Student: The target is phosphoenolpyruvate--glycerone phosphotransferase, with this sequence: MVGLLIVSHSRKAAEGIFELAVQMAGKDHRIVAVGGMEDGSIGTDAIRICQGIKEANDGDGVVILADLGSGILSSQVAIDLLEEDIEVVIADAPILEGAVGAAVQAAIGGTLKEVAEAAEEAKQLSKLM

The starting binder is a nanobody, numbered sequentially along its chain: QVQLVESGGGLVQAGGSLRLSCAASGFTSSINIMAWFRRAPGKEREFVAAIYWGSGSTFYTDSVKGRFTISRDHAKNTVSLQMNSLRPEDTAVYYCAAGTDNPARGLYGIYWGQGTRVTVSA

In silico complex, binder last:
């Protein structure tokens, strides 16, 4: 089953988005939230993200949703630090809507590519139309 | 306004050294991480090295460990990449990148320099 990793500069933001994603996918799916620095301050931490990738992995790969640019850079570093042969995709998507879309696709047995694509489709969603 | 300017690229023989520098300006807020990426002809951009601005923690891709050293200078707002024992496969355009974490100032995302060319001849 494809895992999801939610990366945010804020611990509270990551946990809140996690809560909504779990509501959609259920607790049986591998969804992990990594928010903030180890000391609790605002920021991203590649070591914590690397650990989150391992925790989210269930053998079918991991999709990362990140909130801001340093989250993307830290995630790219974390992927490079992995010693395990884990397939990881960083989705270019709005973090909340993408996480929900990815969670739904993962829950119905989607592949890594399909889950990443479901997250990225959130870029096209209109909330006012 | 926000600008990253790389320098120090050039032509060097295998086994030689170069030092790249990246000057960051217009960042009135927190830089969280700075990094070097490279793009070789016909290849996708790849991660080379990163440094967390506050802690100074450094990270390197396996192919450059022991040969390249990333460092930062808070006073000059610069990041540098010392490249030793250069090989022809290090030939690429090297890009500086900065990630910020101050959304209140409107500084989001990844900011890139225009790149500096490094050519390592056999």
């Amino acid at each position: 089953m494809v895992g999801l990793l939610i990366v945010s500069h804020s611990r509270k933001a990551a946990e809140g988005i996690f809560e909504l994603a779990v509501q959609m996918a259920g607790k049986d799916h591998r969804i992990v939230a990594v928010g903030g620095m180890e000391d609790g301050s605002i920021g991203t931490d590649a070591i914590r993200i690397c650990q989150g990738i391992k925790e989210a992995n269930d053998g079918d790969g991991v999709v990362i949703l990140a909130d801001l640019g340093s989250g993307i850079l830290s995630s790219q570093v974390a992927i490079d630090l992995l010693e395990e042969d884990i397939e990881v995709v960083i989705a270019d998507a709005p973090i909340l809507e993408g996480a929900v879309g990815a969670a739904v696709q993962a829950a119905i047995g989607g592949t890594l590519k399909e889950v990443a694509e479901a997250a990225e489709e959130a870029k096209q969603l209109s909330k006012l139309m | 306004q926000v600008q990253l300017v790389e320098s120090g690229g050039g032509l060097v023989q295998a086994g030689g050294s170069l030092r790249l520098s990246c000057a960051a300006s217009g960042f009135t807020s927190s830089i969280n991480i700075m990094a070097w990426f490279r793009r070789a002809p016909g290849k996708e951009r790849e991660f080379v090295a990163a440094i967390y601005w506050g802690s100074g923690s450094t990270f390197y891709t396996d192919s450059v460990k022991g040969r390249f050293t990333i460092s930062r200078d808070h006073a000059k707002n610069t990041v540098s990449l010392q490249m030793n024992s250069l090989r022809p496969e290090d030939t690429a355009v090297y890009y500086c990148a900065a990630g910020t974490d101050n959304p209140a100032r409107g500084l989001y995302g990844i900011y890139w320099g225009q790149g500096t060319r490094v050519t390592v001849s056999a």

Tutor: Every structure and outcome here comes from comparing computed models of the interface, not from measurement.

Student: Hypothetically, would p.Ile33Thr make this nanobody worse at binding the target or better?

Tutor: Far worse, by prediction. Ile33, in the binder's CDR1, rests against the target's helical residues Ser70 and Leu73. With threonine, no reliable bound arrangement emerges. A smaller, more polar side chain probably covers Leu73 less well.

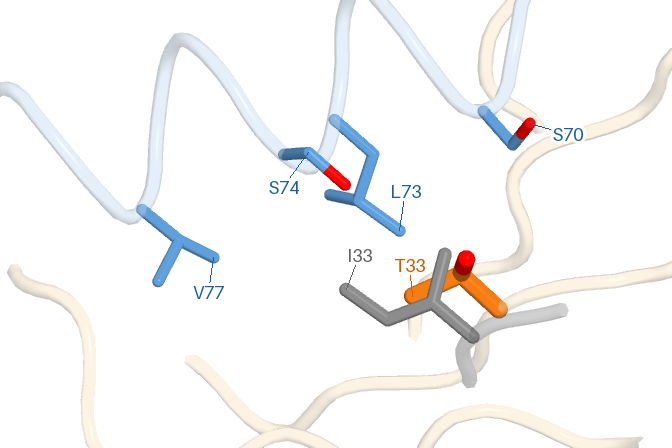
The p.Ile33Thr site, with the old side chain in gray, the new one in orange, and target Ser70, Leu73, Ser74 and Val77 in blue. In every panel, a dashed line is a polar contact in that particular model; a bond that most other predictions lack is treated as absent in the text.

Student: Would the starting design bind better or worse after p.Pro103Gln?

Tutor: Much worse, the prediction suggests. Pro103 in CDR3 only grazes the target's Leu68, yet the glutamine design cannot be placed with confidence. So light a contact hardly explains that. Proline restricts the backbone, so it may help hold the loop in shape.

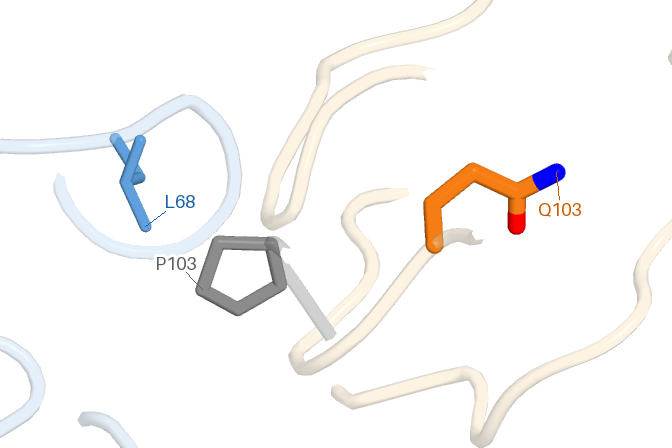
The p.Pro103Gln variant laid onto the earlier design's pose, with target Leu68.

Student: After p.Asn32Thr, does the binder bind the target more or less avidly?

Tutor: More avidly, it seems from the prediction, making this the best design so far. Asn32 in CDR1 hydrogen-bonds to target Thr44 and Ser70, whereas threonine simply sits against Ser70. The gains appear in CDR3: binder Thr100 forms a backbone-to-backbone hydrogen bond with target Gly69, and binder Asp101 hydrogen-bonds to target His9 and meets Leu68. Giving up the CDR1 bonds may let CDR3 settle more favorably.

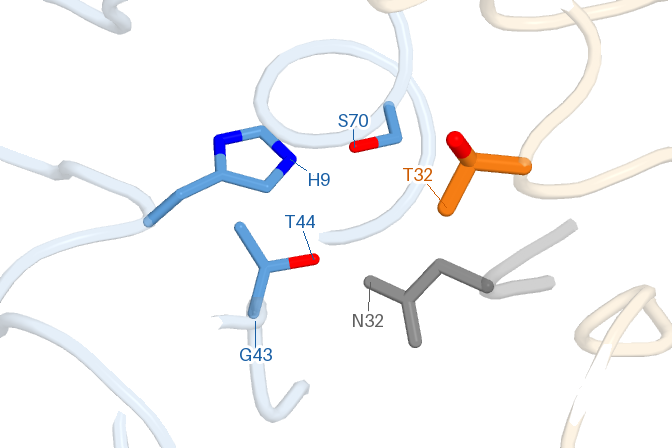
The p.Asn32Thr site, with target His9, Gly43, Thr44 and Ser70.

Student: With Thr32 carried forward, would p.Ile33Glu make binding worse or better?

Tutor: Far worse, as modelled. The binder's Ile33 lies against target Ser70 and Leu73, and glutamate leaves no trustworthy complex to inspect. Burying a negative charge beside a leucine is probably costly, since the carboxylate must shed its water.

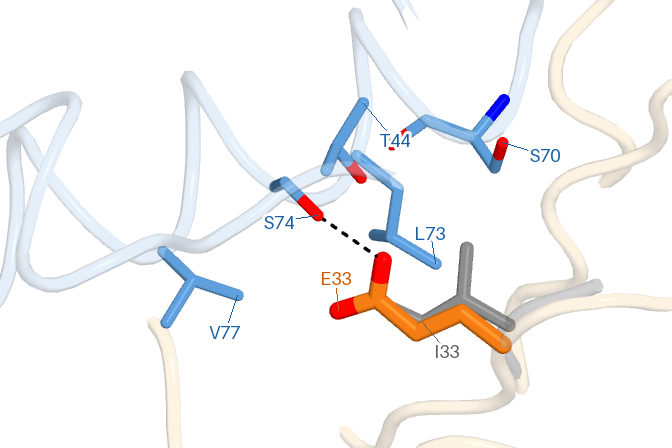
The p.Ile33Glu site, with target Thr44, Ser70, Leu73, Ser74 and Val77.

Student: Would the binder bind better or worse after p.Ile33Tyr?

Tutor: Much worse is the prediction. Isoleucine's fit against target Ser70 and Leu73 gives way to an uncertain placement of the binder. Tyrosine offers plenty of nonpolar surface, but its long, rigid ring may not fit so close to the helix.

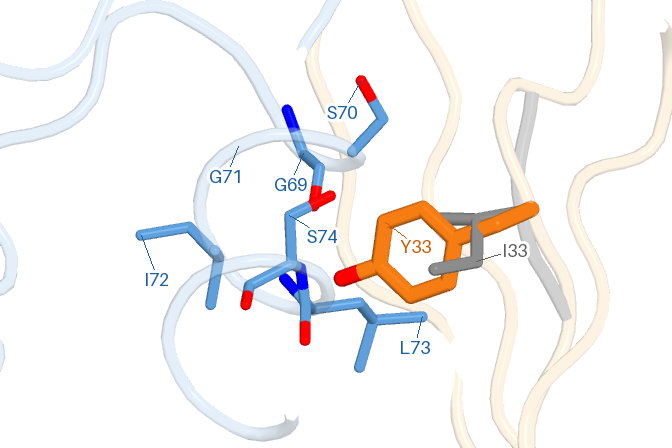
The p.Ile33Tyr variant laid onto the earlier design's pose, with target residues Gly69 through Ser74.

Student: After p.Ile33Lys, does it bind more or less avidly?

Tutor: Far less avidly, according to the model. No dependable pose replaces the one in which isoleucine meets target Ser70 and Leu73. With either charge, a small polar group and a large ring all faring badly, I infer that this spot favors a medium-sized hydrophobic side chain.

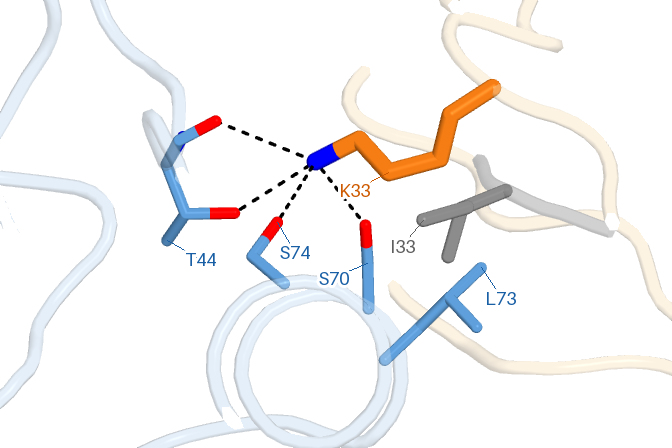
The p.Ile33Lys site, with target Thr44, Ser70, Leu73 and Ser74.

Student: Hypothetically, would p.Gly109Lys in CDR3 make binding worse or better?

Tutor: Predicted binding is worse than for the best design so far. Glycine and lysine alike only brush the target's Gly69. However, binder Thr32 loses contact with target Ser70, and binder Thr100 loses its backbone bond to Gly69. Glycine may permit a loop shape that lysine disturbs.

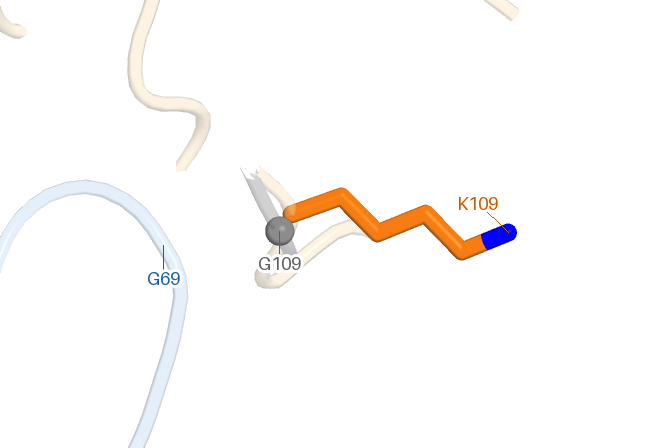
The p.Gly109Lys site, with the old binder laid onto the new pose beside target Gly69.

Student: Would the nanobody bind better or worse after p.Ile110Val?

Tutor: Better, the model indicates, and this becomes the best design so far. In the preceding best, Ile110 of CDR3 touches target Ile72 and Leu73. Valine keeps those contacts and also sits against Gly69. It is still branched and hydrophobic but one carbon smaller, which may let it nestle closer to the helix.

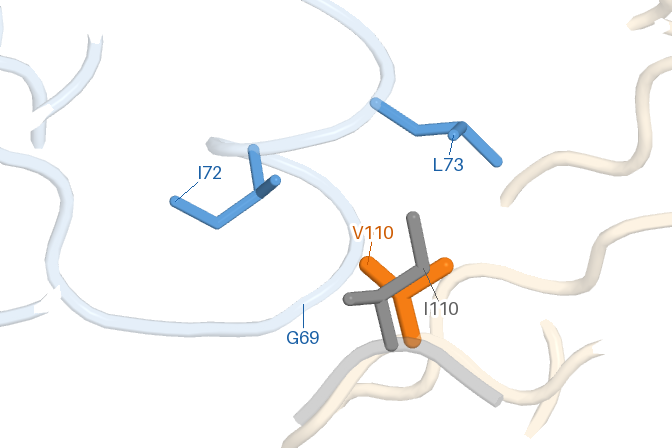
The p.Ile110Val site, with target Gly69, Ile72 and Leu73.

Student: Keeping Thr32 and Val110, does the binder bind more or less avidly after p.Gly99Ala?

Tutor: Less avidly, by prediction. Gly99 in CDR3 skims target Gly69, Ser70 and Leu73, while alanine presses more firmly on Gly69 and Ser70. Elsewhere, the hydrogen bonds from binder Thr61 to target Asp80 and from binder Thr100 to target Gly69 disappear, as does binder Asp101's contact with target Leu68. The added methyl may act as a wedge, gaining local contact at the expense of the wider fit.

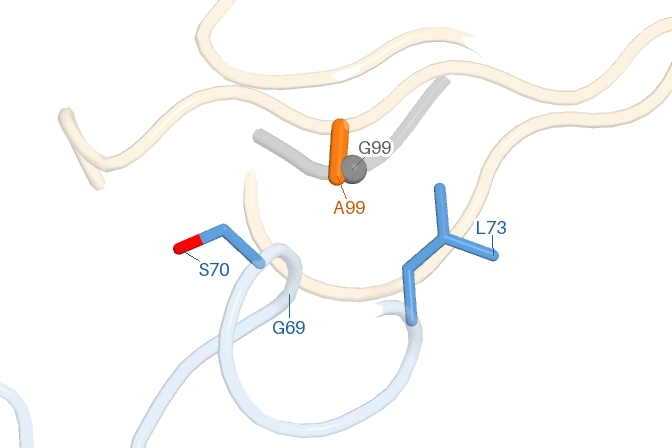
The p.Gly99Ala site, with target Gly69, Ser70 and Leu73.

Student: Would p.Ala97Phe make this a worse binder or a better one?

Tutor: A far worse one, as computed. Ala97, at the base of CDR3, touches the target's Leu73, and with phenylalanine the binder has no convincing position. There is probably room for a methyl group here but not for an aromatic ring, however hydrophobic the partner.

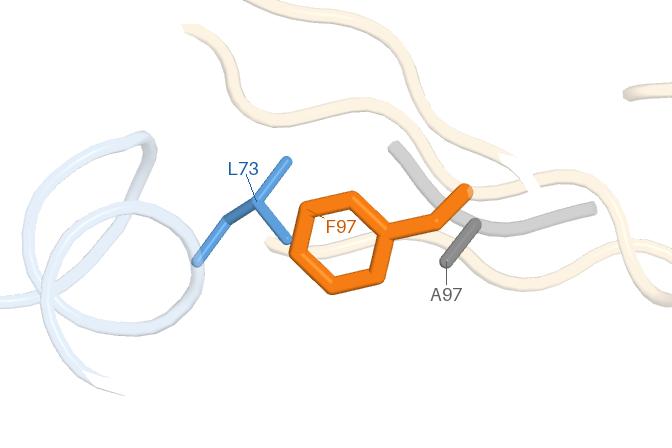
The p.Ala97Phe site, with target Leu73.

Student: Would it bind better or worse after p.Val110Phe?

Tutor: Much worse, going by the prediction. Phenylalanine still reaches target Ile72 and Leu73 but lacks valine's contact with Gly69. Binder Thr100 also loses its backbone bond to that glycine, and binder Asp101 and Pro103 come away from target Leu68. Valine ranks above isoleucine and far above phenylalanine, which suggests that bulk here displaces CDR3.

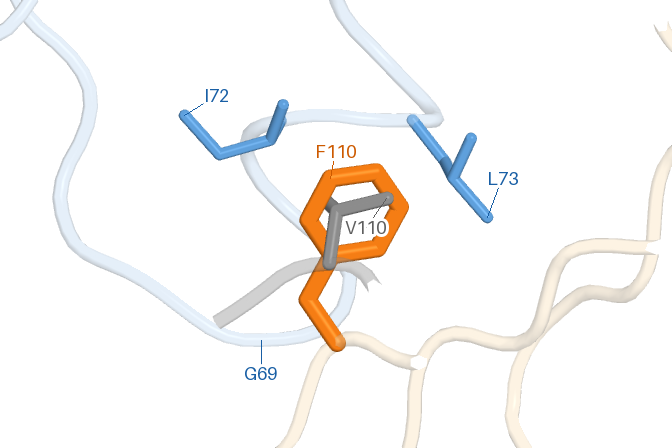
The p.Val110Phe site, with target Gly69, Ile72 and Leu73.

Student: After p.Ile33Thr, now alongside Thr32 and Val110, is binding more or less avid?

Tutor: Far less avid, the model suggests. Ile33 still lies on target Ser70 and Leu73 in the best design so far, and threonine again leaves the complex uncertain. The improvements elsewhere apparently cannot make up for losing that hydrophobic side chain.

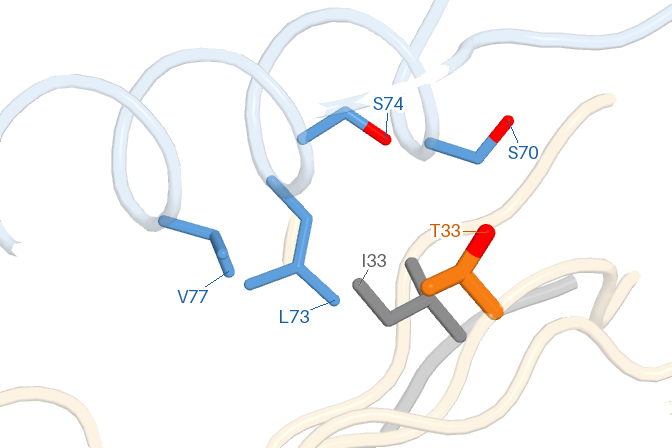
The p.Ile33Thr site, with target Ser70, Leu73, Ser74 and Val77.

Student: Hypothetically, would p.Phe59Leu make the nanobody worse at binding or better?

Tutor: Better, by prediction, so it is now the best design so far. Phe59 in CDR2 touches target Ile47, Val77 and Leu81, while leucine keeps only Ile47. However, the binder's framework Phe47 gains contact with target Leu81 and a backbone hydrogen bond to Asp80, and binder Tyr52 now meets target Thr44. Binder Thr61 loses its bond to Asp80. The smaller side chain may give its neighbors room to close in.

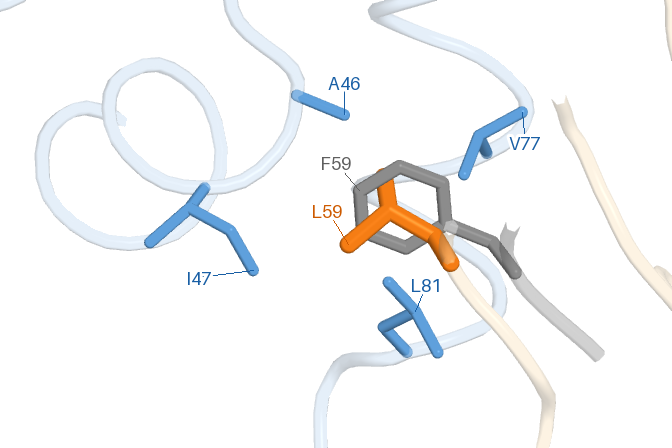
The p.Phe59Leu site, with target Ala46, Ile47, Val77 and Leu81.

Student: With Leu59 kept too, would the binder bind better or worse after p.Asn102Asp?

Tutor: Neither; binding is expected to be similar, and Asn102 stays. Neither side chain makes a lasting contact with the target from this CDR3 position, which probably explains why adding a charge matters so little.

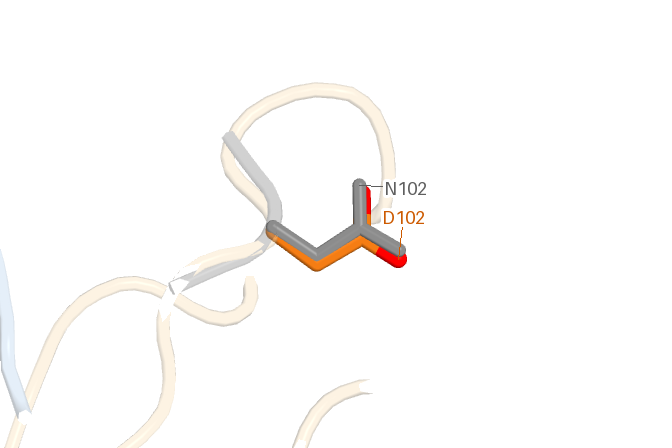
The p.Asn102Asp site, with no target residue close enough to be drawn.

Student: After p.Tyr108Arg, does the binder hold the target more or less avidly?

Tutor: Less avidly, it seems from the model. Tyr108 in CDR3 makes a backbone-to-backbone hydrogen bond with target Gly69, whereas arginine has no consistent contact. Arginine has the same backbone atoms, so the tyrosine ring may be helping to position them.

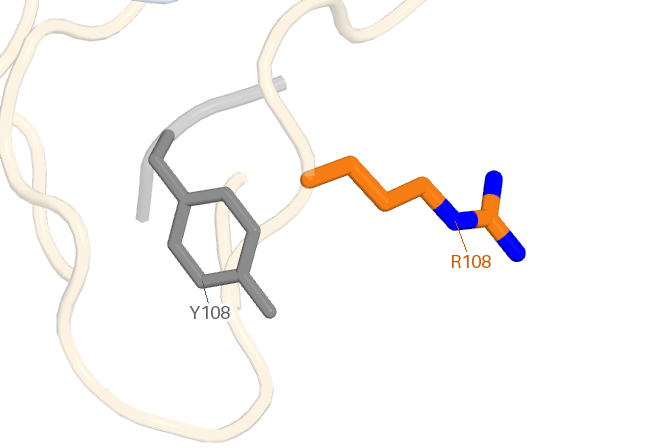
The p.Tyr108Arg site, with the old binder laid onto the new pose and no target residue near enough to be drawn.

Student: Which design ranks highest overall?

Tutor: The one combining p.Asn32Thr, p.Ile110Val and p.Phe59Leu. It is predicted to bind far better than the starting design, and its interface is modelled with confidence. Its sequence is: QVQLVESGGGLVQAGGSLRLSCAASGFTSSITIMAWFRRAPGKEREFVAAIYWGSGSTLYTDSVKGRFTISRDHAKNTVSLQMNSLRPEDTAVYYCAAGTDNPARGLYGVYWGQGTRVTVSA

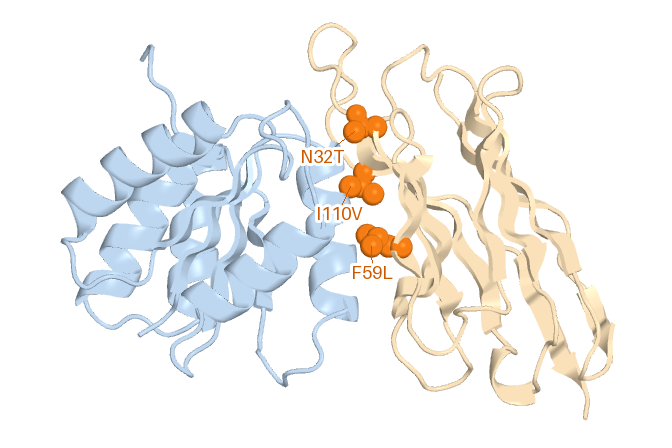
The whole final complex, with the target in pale blue, the binder in pale orange, and side chains that differ from the start as orange spheres.

Student: What does this target want from a binder?

Tutor: The predictions favor closely fitted hydrophobic side chains around the target's Leu73, supplied by binder Ile33, Phe37, Ala97 and Val110. Size matters: isoleucine beats everything tried at 33, alanine beats phenylalanine at 97, and valine does best at 110. Farther along the helix, binder Phe47 covers target Val77, Asp80 and Leu81, and leucine is preferred to phenylalanine at binder position 59, against target Ile47.

They also favor a CDR3 shaped to hydrogen-bond around target Gly69. The backbones of binder Thr100 and Tyr108 bond to that glycine, while binder Asp101 bonds to target His9, Gly69 and Ser70. Keeping Gly99, Pro103, Tyr108 and Gly109 in the binder, with threonine at 32, appears to support this arrangement. Binder Tyr52 adds hydrogen bonds to target Ser74 and the Ala46 backbone, although, as with Phe37, Phe47, Thr100 and Asp101, no replacement tests its importance.

The predictions disfavor charged or polar residues at binder position 33, aromatic bulk at 33, 97 or 110, and replacements that gain a local contact while disturbing the fit of CDR3.